Scientist: The target is an SDR family NAD(P)-dependent oxidoreductase from Actinacidiphila glaucinigra, possibly just one domain of it.

Target sequence: MTRSAALDSAEAGVRVNALVTGLIDTPLWRSAVQAHPEIEDRFLGQIPTGRPGAEEDVAAFAAFLLSDESGFVNGAALAVDGGFTAR

Starting minibinder: PPPLRIEADGLSAEQDAERPNRLIARDPRGRVVVITLVPGTVTEESLERLAERIVRRLRRRLR

The predicted pose of the binder on its target:
């Protein structure tokens, strides 16, 4: 969808990109760790950076992709996952 | 329940009606970012916070 939409709208100066996130530090994740502390090492051990992403990480990158600073990025599908999918 | 939608100053962030773990952010010039989150790690409240943060950051860039 993202690549196809980007190709269809490129002539109009419209850019379309996708972000796919990994594990994000949310109240749901924090509650799960409180209830079952053993899952923290299990899940975080699969992330090369060793930590979940922050909501701010996702928001900052999304805003960057909408800004003029990323003007040559179009039709990209970008992982924001601390390296999880690079493994 | 209707999908989340936030608008300010021509910027928008809305939840996809068919995929509740997906957020679509747009700016006034027609640029789009589709954000797909891991389904088991998000709630409606966390999607709302993310949408608000995106809109807030974009508003700062318009200055």
């Amino acid at each position: 969808m993202t690549r196809s939409a980007a190709l269809d709208s490129a002539e109009a100066g419209v850019r379309v990109n996708a972000l796919v996130t990994g594990l994000i530090d949310t109240p749901l994740w924090r509650s799960a760790v409180q209830a079952h502390p053993e899952i923290e090492d299990r899940f975080l051990g699969q992330i090369p950076t060793g930590r979940p992403g922050a909501e701010e990480d996702v928001a900052a990158f999304a805003a960057f992709l909408l800004s003029d600073e990323s003007g040559f990025v179009n039709g990209a599908a970008l992982a924001v996952d601390g390296g999880f999918t690079a493994r | 329940p209707p999908p989340l939608r936030i608008e300010a100053d021509g910027l928008s962030a809305e939840q996809d009606a068919e995929r509740p773990n997906r957020l679509i952010a747009r700016d006034p010039r027609g640029r789009v970012v589709v954000i797909t989150l891991v389904p088991g790690t998000v709630t409606e409240e966390s999607l709302e916070r993310l949408a608000e943060r995106i809109v807030r950051r974009l508003r700062r860039r318009l200055r």

Colleague: Every structure and binding effect here is a computer prediction, not a measurement.

Scientist: What happens if the binder takes Val32 to Thr, Val34 to Ala and Ile54 to Thr?

Colleague: That mutant is predicted to impair binding. Binder positions 32 and 34 lie in a strand that pairs with the target's Arg15, Asn17 and Leu19, and those backbone hydrogen bonds survive. In the binder's helix, though, Ile54 rests against target Ala59 and Ala62, which the smaller, polar Thr only grazes. Lost hydrophobic contact may be the cost. The starting design remains our template, the best so far.

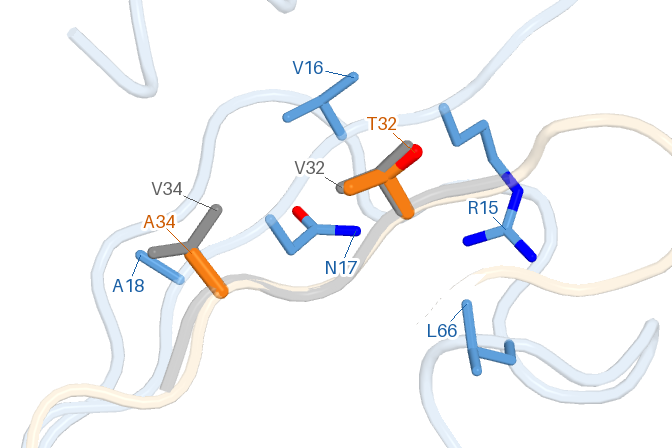
Val32 to Thr and Val34 to Ala are shown near target Arg15 to Ala18, with old side chains gray, new ones orange and target residues blue. The close-ups each come from a single predicted structure, whose polar contacts are dashed; only those that persist from model to model count as bonds in the text.

Scientist: What about Arg31 to Asp, Ser46 to Glu and Arg57 to Ala?

Colleague: Together they are predicted to improve binding, and this becomes the template. The binder's Arg31 reaches target Leu66 and Asp68 but sits beside another positive charge, target Arg15. Asp trades those contacts for a salt bridge and a hydrogen bond with Arg15. In the helix, Glu46 extends to the target's Thr26–Leu28 loop and hydrogen-bonds where Ser hardly reaches, while Ala57 keeps only target Ala59. Both new acids plausibly help.

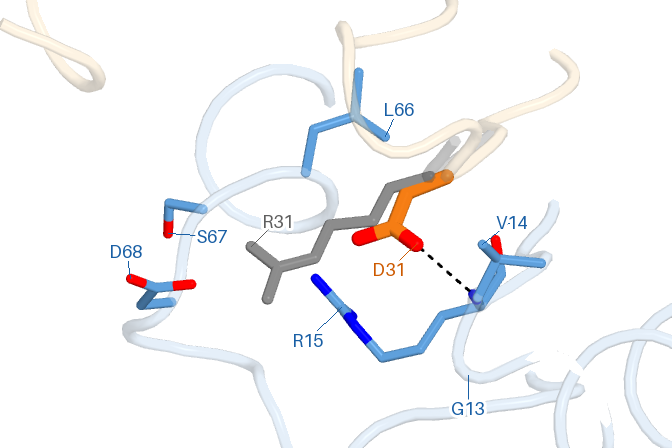
Arg31 to Asp is shown with target Arg15, Leu66 and Asp68.

Scientist: And Thr36 to Tyr, Ala57 to Tyr and Arg61 to Ile?

Colleague: The prediction is that they impair binding. Tyr36 adds contact with target Ala18 and Val20, and Tyr57 with target Ala60 and Ala63. But Ile61 gives up the arginine's salt bridge to target Glu69 and its contact with Phe64, which may outweigh what the rings add.

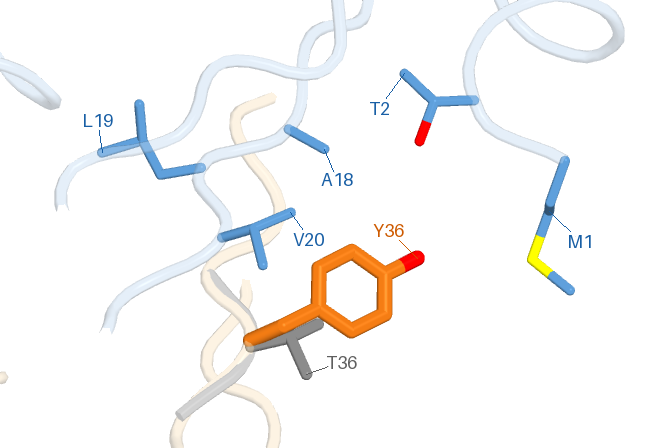
Thr36 to Tyr is shown with target Ala18, Leu19 and Val20.

Scientist: Suppose we change Arg26 to Lys, Leu37 to Ala and Arg53 to Tyr.

Colleague: Binding is predicted to be severely impaired. Binder positions 26 and 37 only brush the target, before and after. The clear difference is in the helix, where Arg53 forms salt bridges with target Glu55 and Glu56. Tyr lies against both without offsetting their charge, which probably contributes.

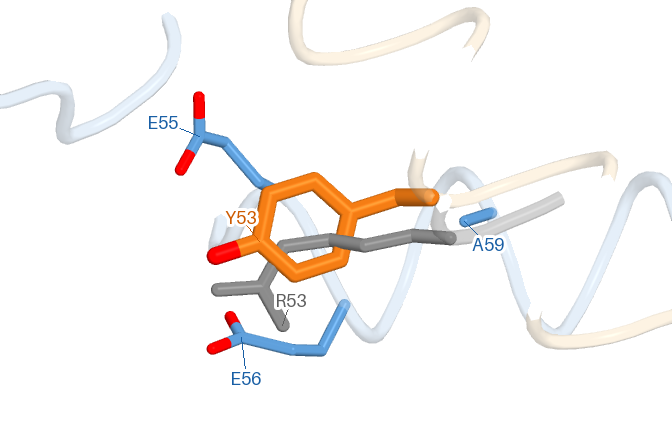
Arg53 to Tyr is shown with target Glu55, Glu56 and Ala59.

Scientist: How does a mutant with Arg29 to Tyr, Gly30 to Leu and Thr41 to Glu fare?

Colleague: It is predicted to impair binding drastically. The model cannot place this binder reliably, so its new contacts are unknown. In the template, loop residue Arg29 holds target Asp68 and the backbone of Leu66, while Gly30 and Thr41 are peripheral. Losing that salt bridge, or the glycine's flexibility, might matter.

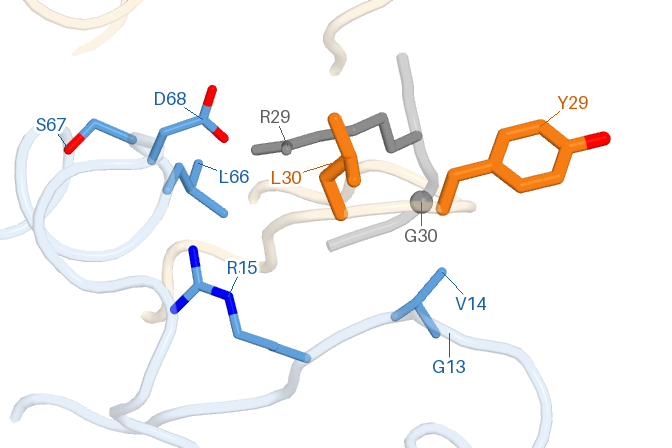
Arg29 to Tyr and Gly30 to Leu are overlaid on the template's pose, near target Val14, Arg15 and Asp68.

Scientist: Take Ala25 to Lys, Asp31 to Trp and Arg53 to Val.

Colleague: These too are predicted to impair binding greatly, and no dependable bound arrangement emerges. The binder's Ala25 has little target contact to lose. Trp31 and Val53, however, cannot form the template's salt bridges to target Arg15, Glu55 and Glu56, so the binder may lose anchors on both strand and helix.

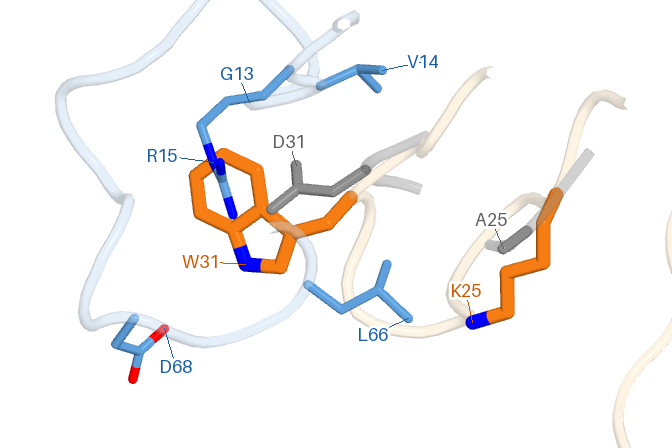
Asp31 to Trp and Ala25 to Lys are shown with target Arg15, Leu66 and Asp68.

Scientist: What do Arg49 to Tyr and Leu58 to Glu do?

Colleague: The pair is predicted to impair binding. Tyr49 still touches target Glu55 but has no salt bridge, and the binder's Arg53 loses its bridge to that residue too. Glu58 meets target Ala63 and Leu66 as Leu does, but puts a charge against nonpolar side chains. Either mismatch could be responsible.

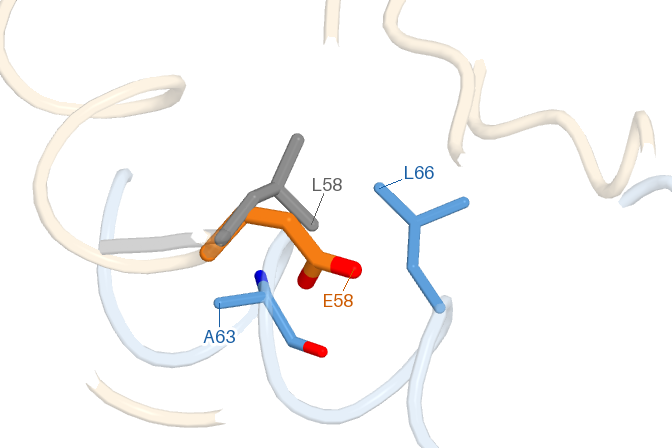
Leu58 to Glu is shown with target Ala63 and Leu66.

Scientist: How about Arg29 to Asn, Gly30 to Met and Arg61 to Ile?

Colleague: Predicted binding is impaired. Met30 gains contact with target Val14, but Asn29 loses the salt bridge to target Asp68, and Ile61 the one to Glu69. This acidic target loop seems to favor positive partners.

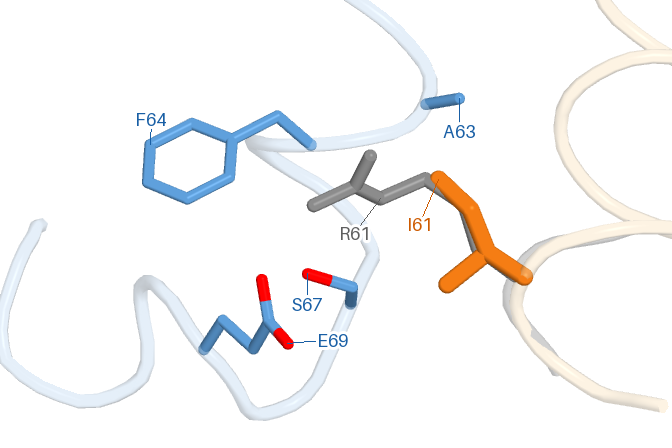
Arg61 to Ile is shown with target Ala63, Phe64, Ser67 and Glu69.

Scientist: And Arg29 to Gln, Gly40 to Asn and Glu46 to Ala?

Colleague: This combination is also predicted to impair binding. Gln29 drops the link to target Asp68, and Ala46 cannot make the glutamate's hydrogen bonds to target Thr26 and Leu28. Binder position 40 has little contact either way, so the lost polar interactions are the likelier cause.

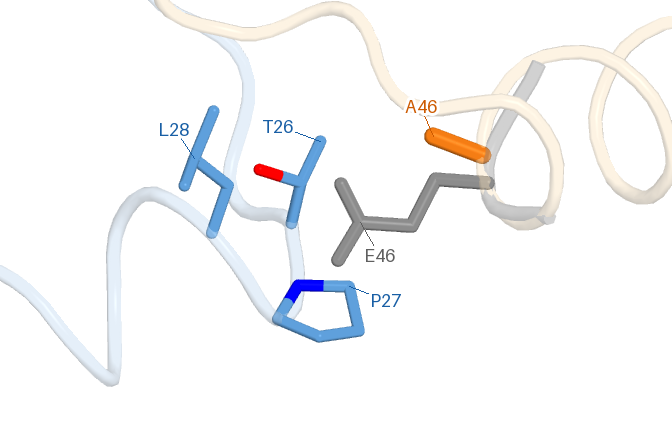
Glu46 to Ala is shown with target Thr26, Pro27 and Leu28.

Scientist: What comes of Thr36 to Arg with Leu37 to Asn?

Colleague: They are predicted to impair binding, though the contacts don't show why. Binder residue 36 keeps its backbone pairing with target Leu19 and Thr21, and residue 37 still just skims Thr21.

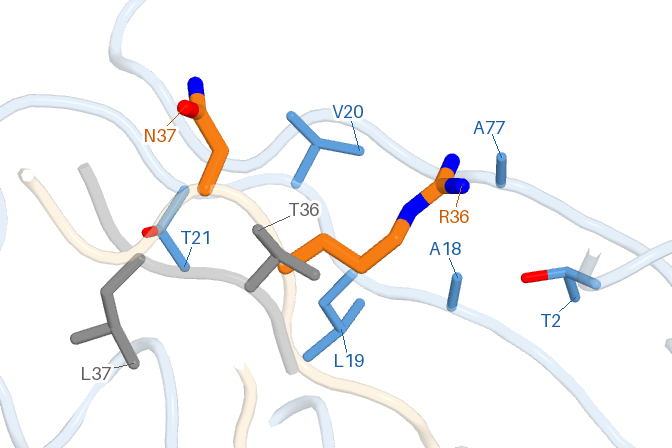
Thr36 to Arg and Leu37 to Asn are shown near target Ala18 to Thr21.

Scientist: What if we go back, with Asp31 to Arg and Glu46 to Ser?

Colleague: Reverting both is predicted to impair binding. Arg31 regains target Leu66 and Asp68 but again faces the like charge of Arg15, and Ser46 lets go of the target's Thr26–Leu28 loop. Since the binder keeps Ala57, this supports the two acids as a pair, without separating them.

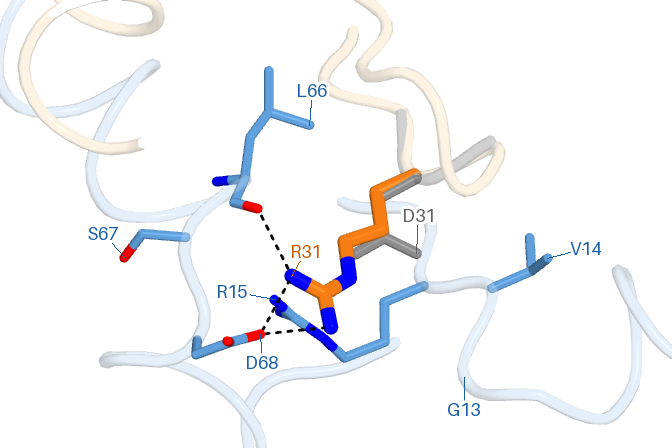
Asp31 to Arg is shown with target Arg15, Leu66 and Asp68.

Scientist: Consider Asp27 to Glu and Ala57 to Lys.

Colleague: Binding is predicted to stay essentially unchanged, so the template stands. The binder's longer Glu27 reaches target Leu66, and Lys57 exchanges target Ala59 for Ala60 and a salt bridge with Glu56. An exposed salt bridge can bring little, perhaps because both charges already interact well with water.

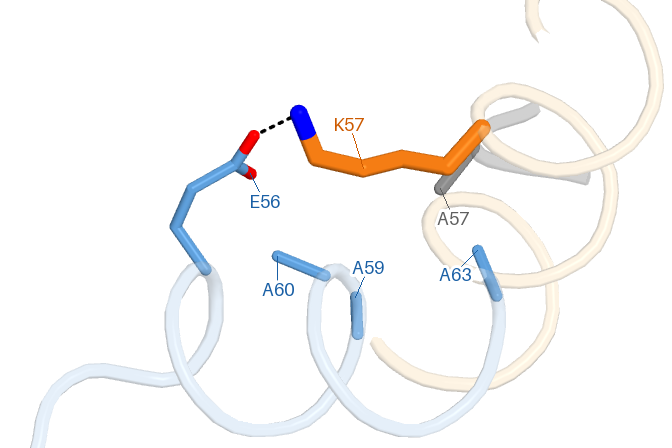
Ala57 to Lys is shown with target Glu56, Ala59, Ala60 and Ala63.

Scientist: Where do Val38 to Pro, Leu58 to Met and Arg60 to Gln leave us?

Colleague: They are predicted to improve binding, and all three enter the template. Just past the binder's strand, Pro38 keeps target Gly22 and adds Thr21, and its ring may steady the loop. Met58 offers a flexible, nonpolar side chain to the same target Ala63 and Leu66 that Leu meets. Binder position 60 has no lasting target contact as Arg or Gln. The gain can't be assigned to one mutation.

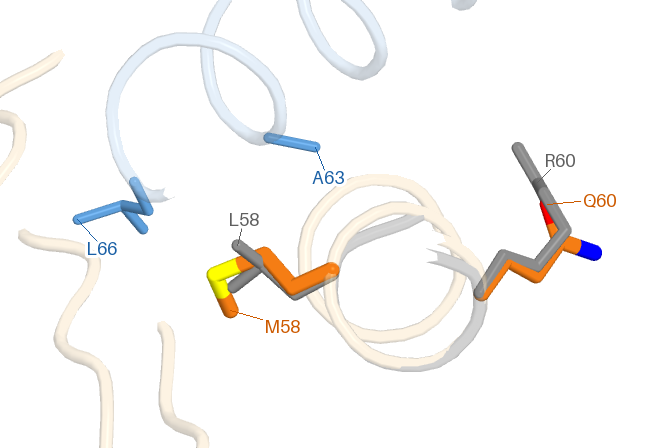
Leu58 to Met and Arg60 to Gln are shown with target Ala63 and Leu66.

Scientist: What about Asp27 to Gln, Val33 to Phe and Arg53 to Lys?

Colleague: That mutant is predicted to impair binding sharply, and the contacts give no clear reason. Gln27 hydrogen-bonds to the backbone of target Leu66 while the binder's Arg29 stops doing so. Lys53 keeps the bridges to target Glu55 and Glu56. Phe33 adds target Asn17 and Ala18 to the valine's pocket of Leu19, Ala62, Leu65 and Leu66. The ring might be too bulky, or Lys an imperfect substitute for Arg.

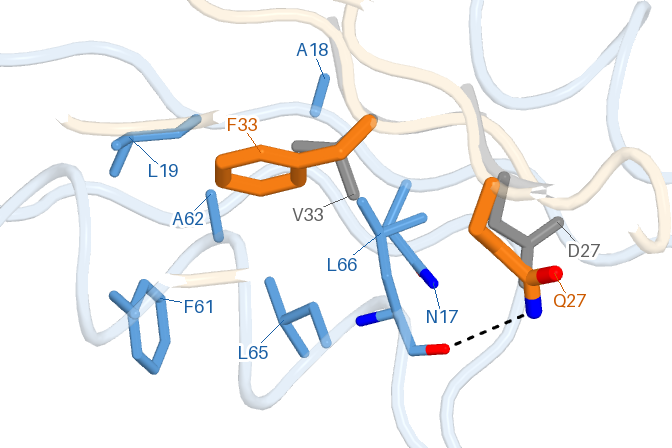
Val33 to Phe and Asp27 to Gln are shown with target Leu19, Ala62, Leu65 and Leu66.

Scientist: And Arg29 to Glu, Val42 to Ala and Ile54 to Val?

Colleague: The model predicts that they impair binding. Glu29 has the same charge as target Asp68, and that salt bridge disappears, which may explain the loss. The binder's Val54 still meets target Ala59, and position 42 stays marginal.

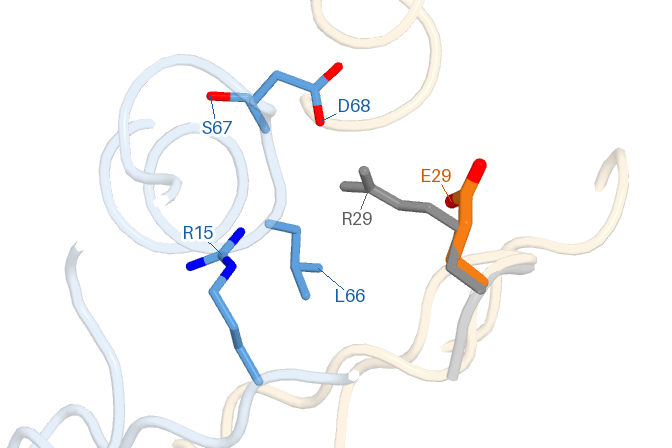
Arg29 to Glu is shown with target Arg15, Leu66, Ser67 and Asp68.

Scientist: Suppose the mutations are Glu46 to Ser and Ala57 to Arg.

Colleague: Binding is predicted to be impaired. Arg57 picks up target Ala60 and a salt bridge with Glu56, but Ser46 loses the target's Thr26–Leu28 loop. With the binder's Asp31 still present and Lys57 part of a neutral mutant earlier, suspicion falls on losing Glu46.

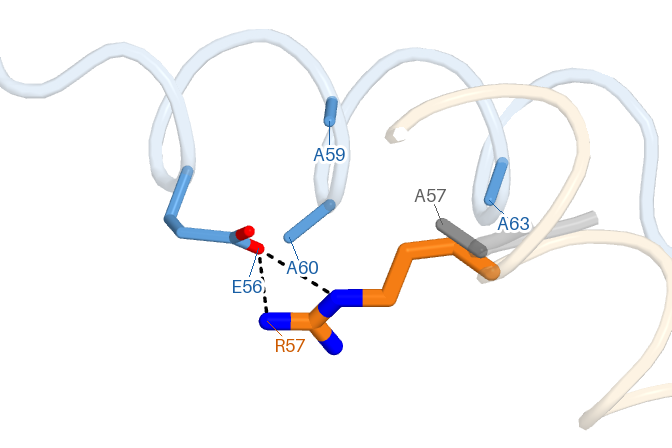
Ala57 to Arg is shown with target Glu56, Ala59, Ala60 and Ala63.

Scientist: How do Val34 to Ile and Glu46 to Ile compare with the template?

Colleague: They are predicted to impair binding. Ile34 keeps the valine's backbone pairing and its contact with target Ala18. Ile46 touches target Thr26, but its side chain cannot hydrogen-bond, suggesting that this loop needs polarity as well as bulk.

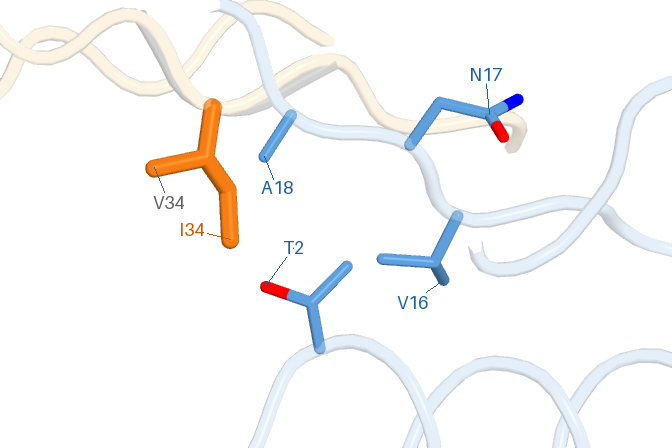
Val34 to Ile is shown with target Val16, Asn17 and Ala18.

Scientist: What happens with Leu4 to Phe and Val33 to Leu?

Colleague: This pair is predicted to improve binding and becomes the template. Binder position 4 stays off the interface, though an indirect effect is possible. Leu33 keeps the pocket of target Leu19, Ala62, Leu65 and Leu66 and extends to Asn17 and Ala18, while the binder's Arg29 loses its hydrogen bond to Leu66. Phe33 reaches the same residues, so if this position is responsible, shape probably matters more than reach.

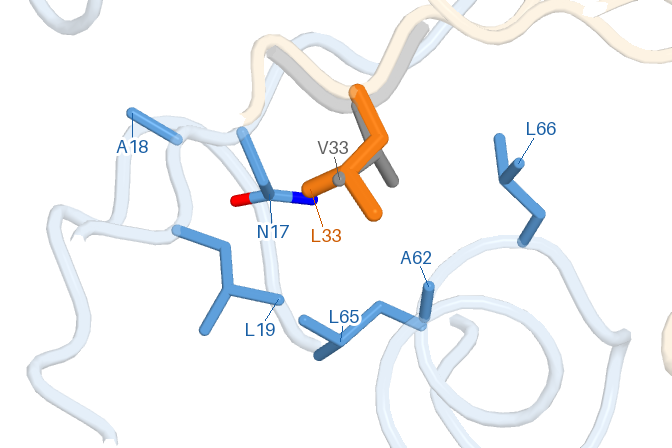
Val33 to Leu is shown with target Asn17 to Leu19, Ala62, Leu65 and Leu66.

Scientist: And Gly30 to Ser, Val32 to Ala and Glu46 to Ser?

Colleague: They are predicted to impair binding heavily. Ser30 remains at the fringe, near target Val14, and Ala32 keeps the backbone pairing and contact with target Val16. Ser46 touches target Thr26 but loses the hydrogen bonds to that loop. Ala's weaker preference for strands might add to the cost, but the contacts don't account for its size.

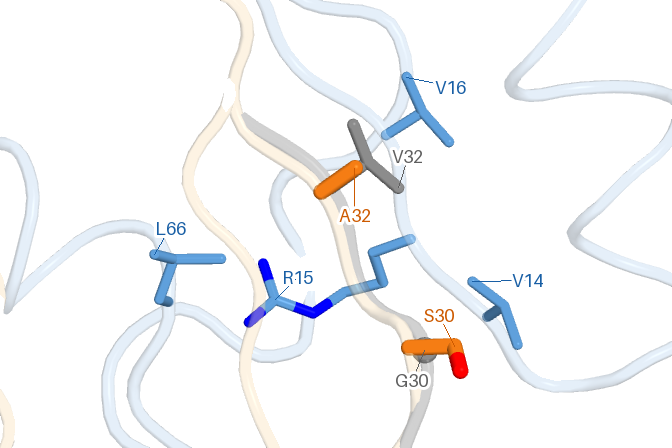
Val32 to Ala and Gly30 to Ser are shown with target Val14, Arg15 and Val16.

Scientist: Which design is best overall?

Colleague: The current template, which is predicted to improve binding greatly over the start and has a confidently modelled interface. It carries Leu4 to Phe, Arg31 to Asp, Val33 to Leu, Val38 to Pro, Ser46 to Glu, Arg57 to Ala, Leu58 to Met and Arg60 to Gln.

Final sequence: PPPFRIEADGLSAEQDAERPNRLIARDPRGDVLVITLPPGTVTEEELERLAERIVRAMRQRLR

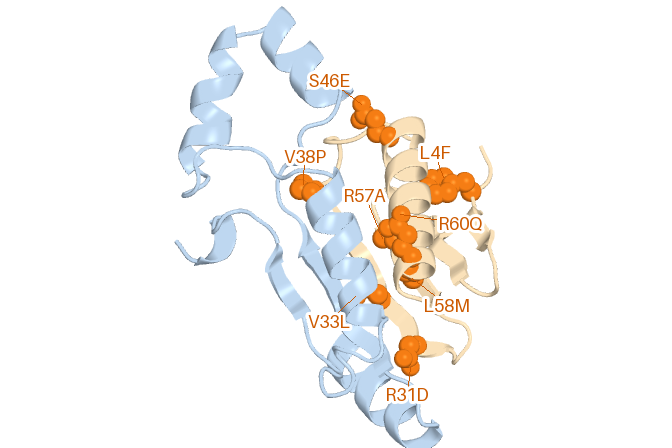
The final complex is shown with the target pale blue, the binder pale orange and side chains that differ from the start as orange spheres.

Scientist: So what does this target want from a binder?

Colleague: The predictions favor a strand whose residues 32, 34 and 36 pair through their backbone with the target's Arg15–Thr21 strand, followed by Pro38. Beside it, they favor nonpolar side chains against the target's helix: Leu33 in the pocket by target Leu19 and Leu65, Ile54 on target Ala59 and Ala62, and Met58 on target Ala63 and Leu66. Ala suffices at binder position 57.

Around that core, they favor matched polar partners: Asp31 for target Arg15, Glu46 for the target's Thr26–Leu28 loop, Arg49 and Arg53 for the target's Glu55–Glu56 patch, Arg29 for target Asp68 and Arg61 for target Glu69.

Because the mutations come in groups, each preference is an inference. Still, the predictions argue against replacing those charged anchors, putting polar residues at binder positions 54 or 58, putting Phe at 33, or adding bulk or salt bridges at the expense of existing polar contacts.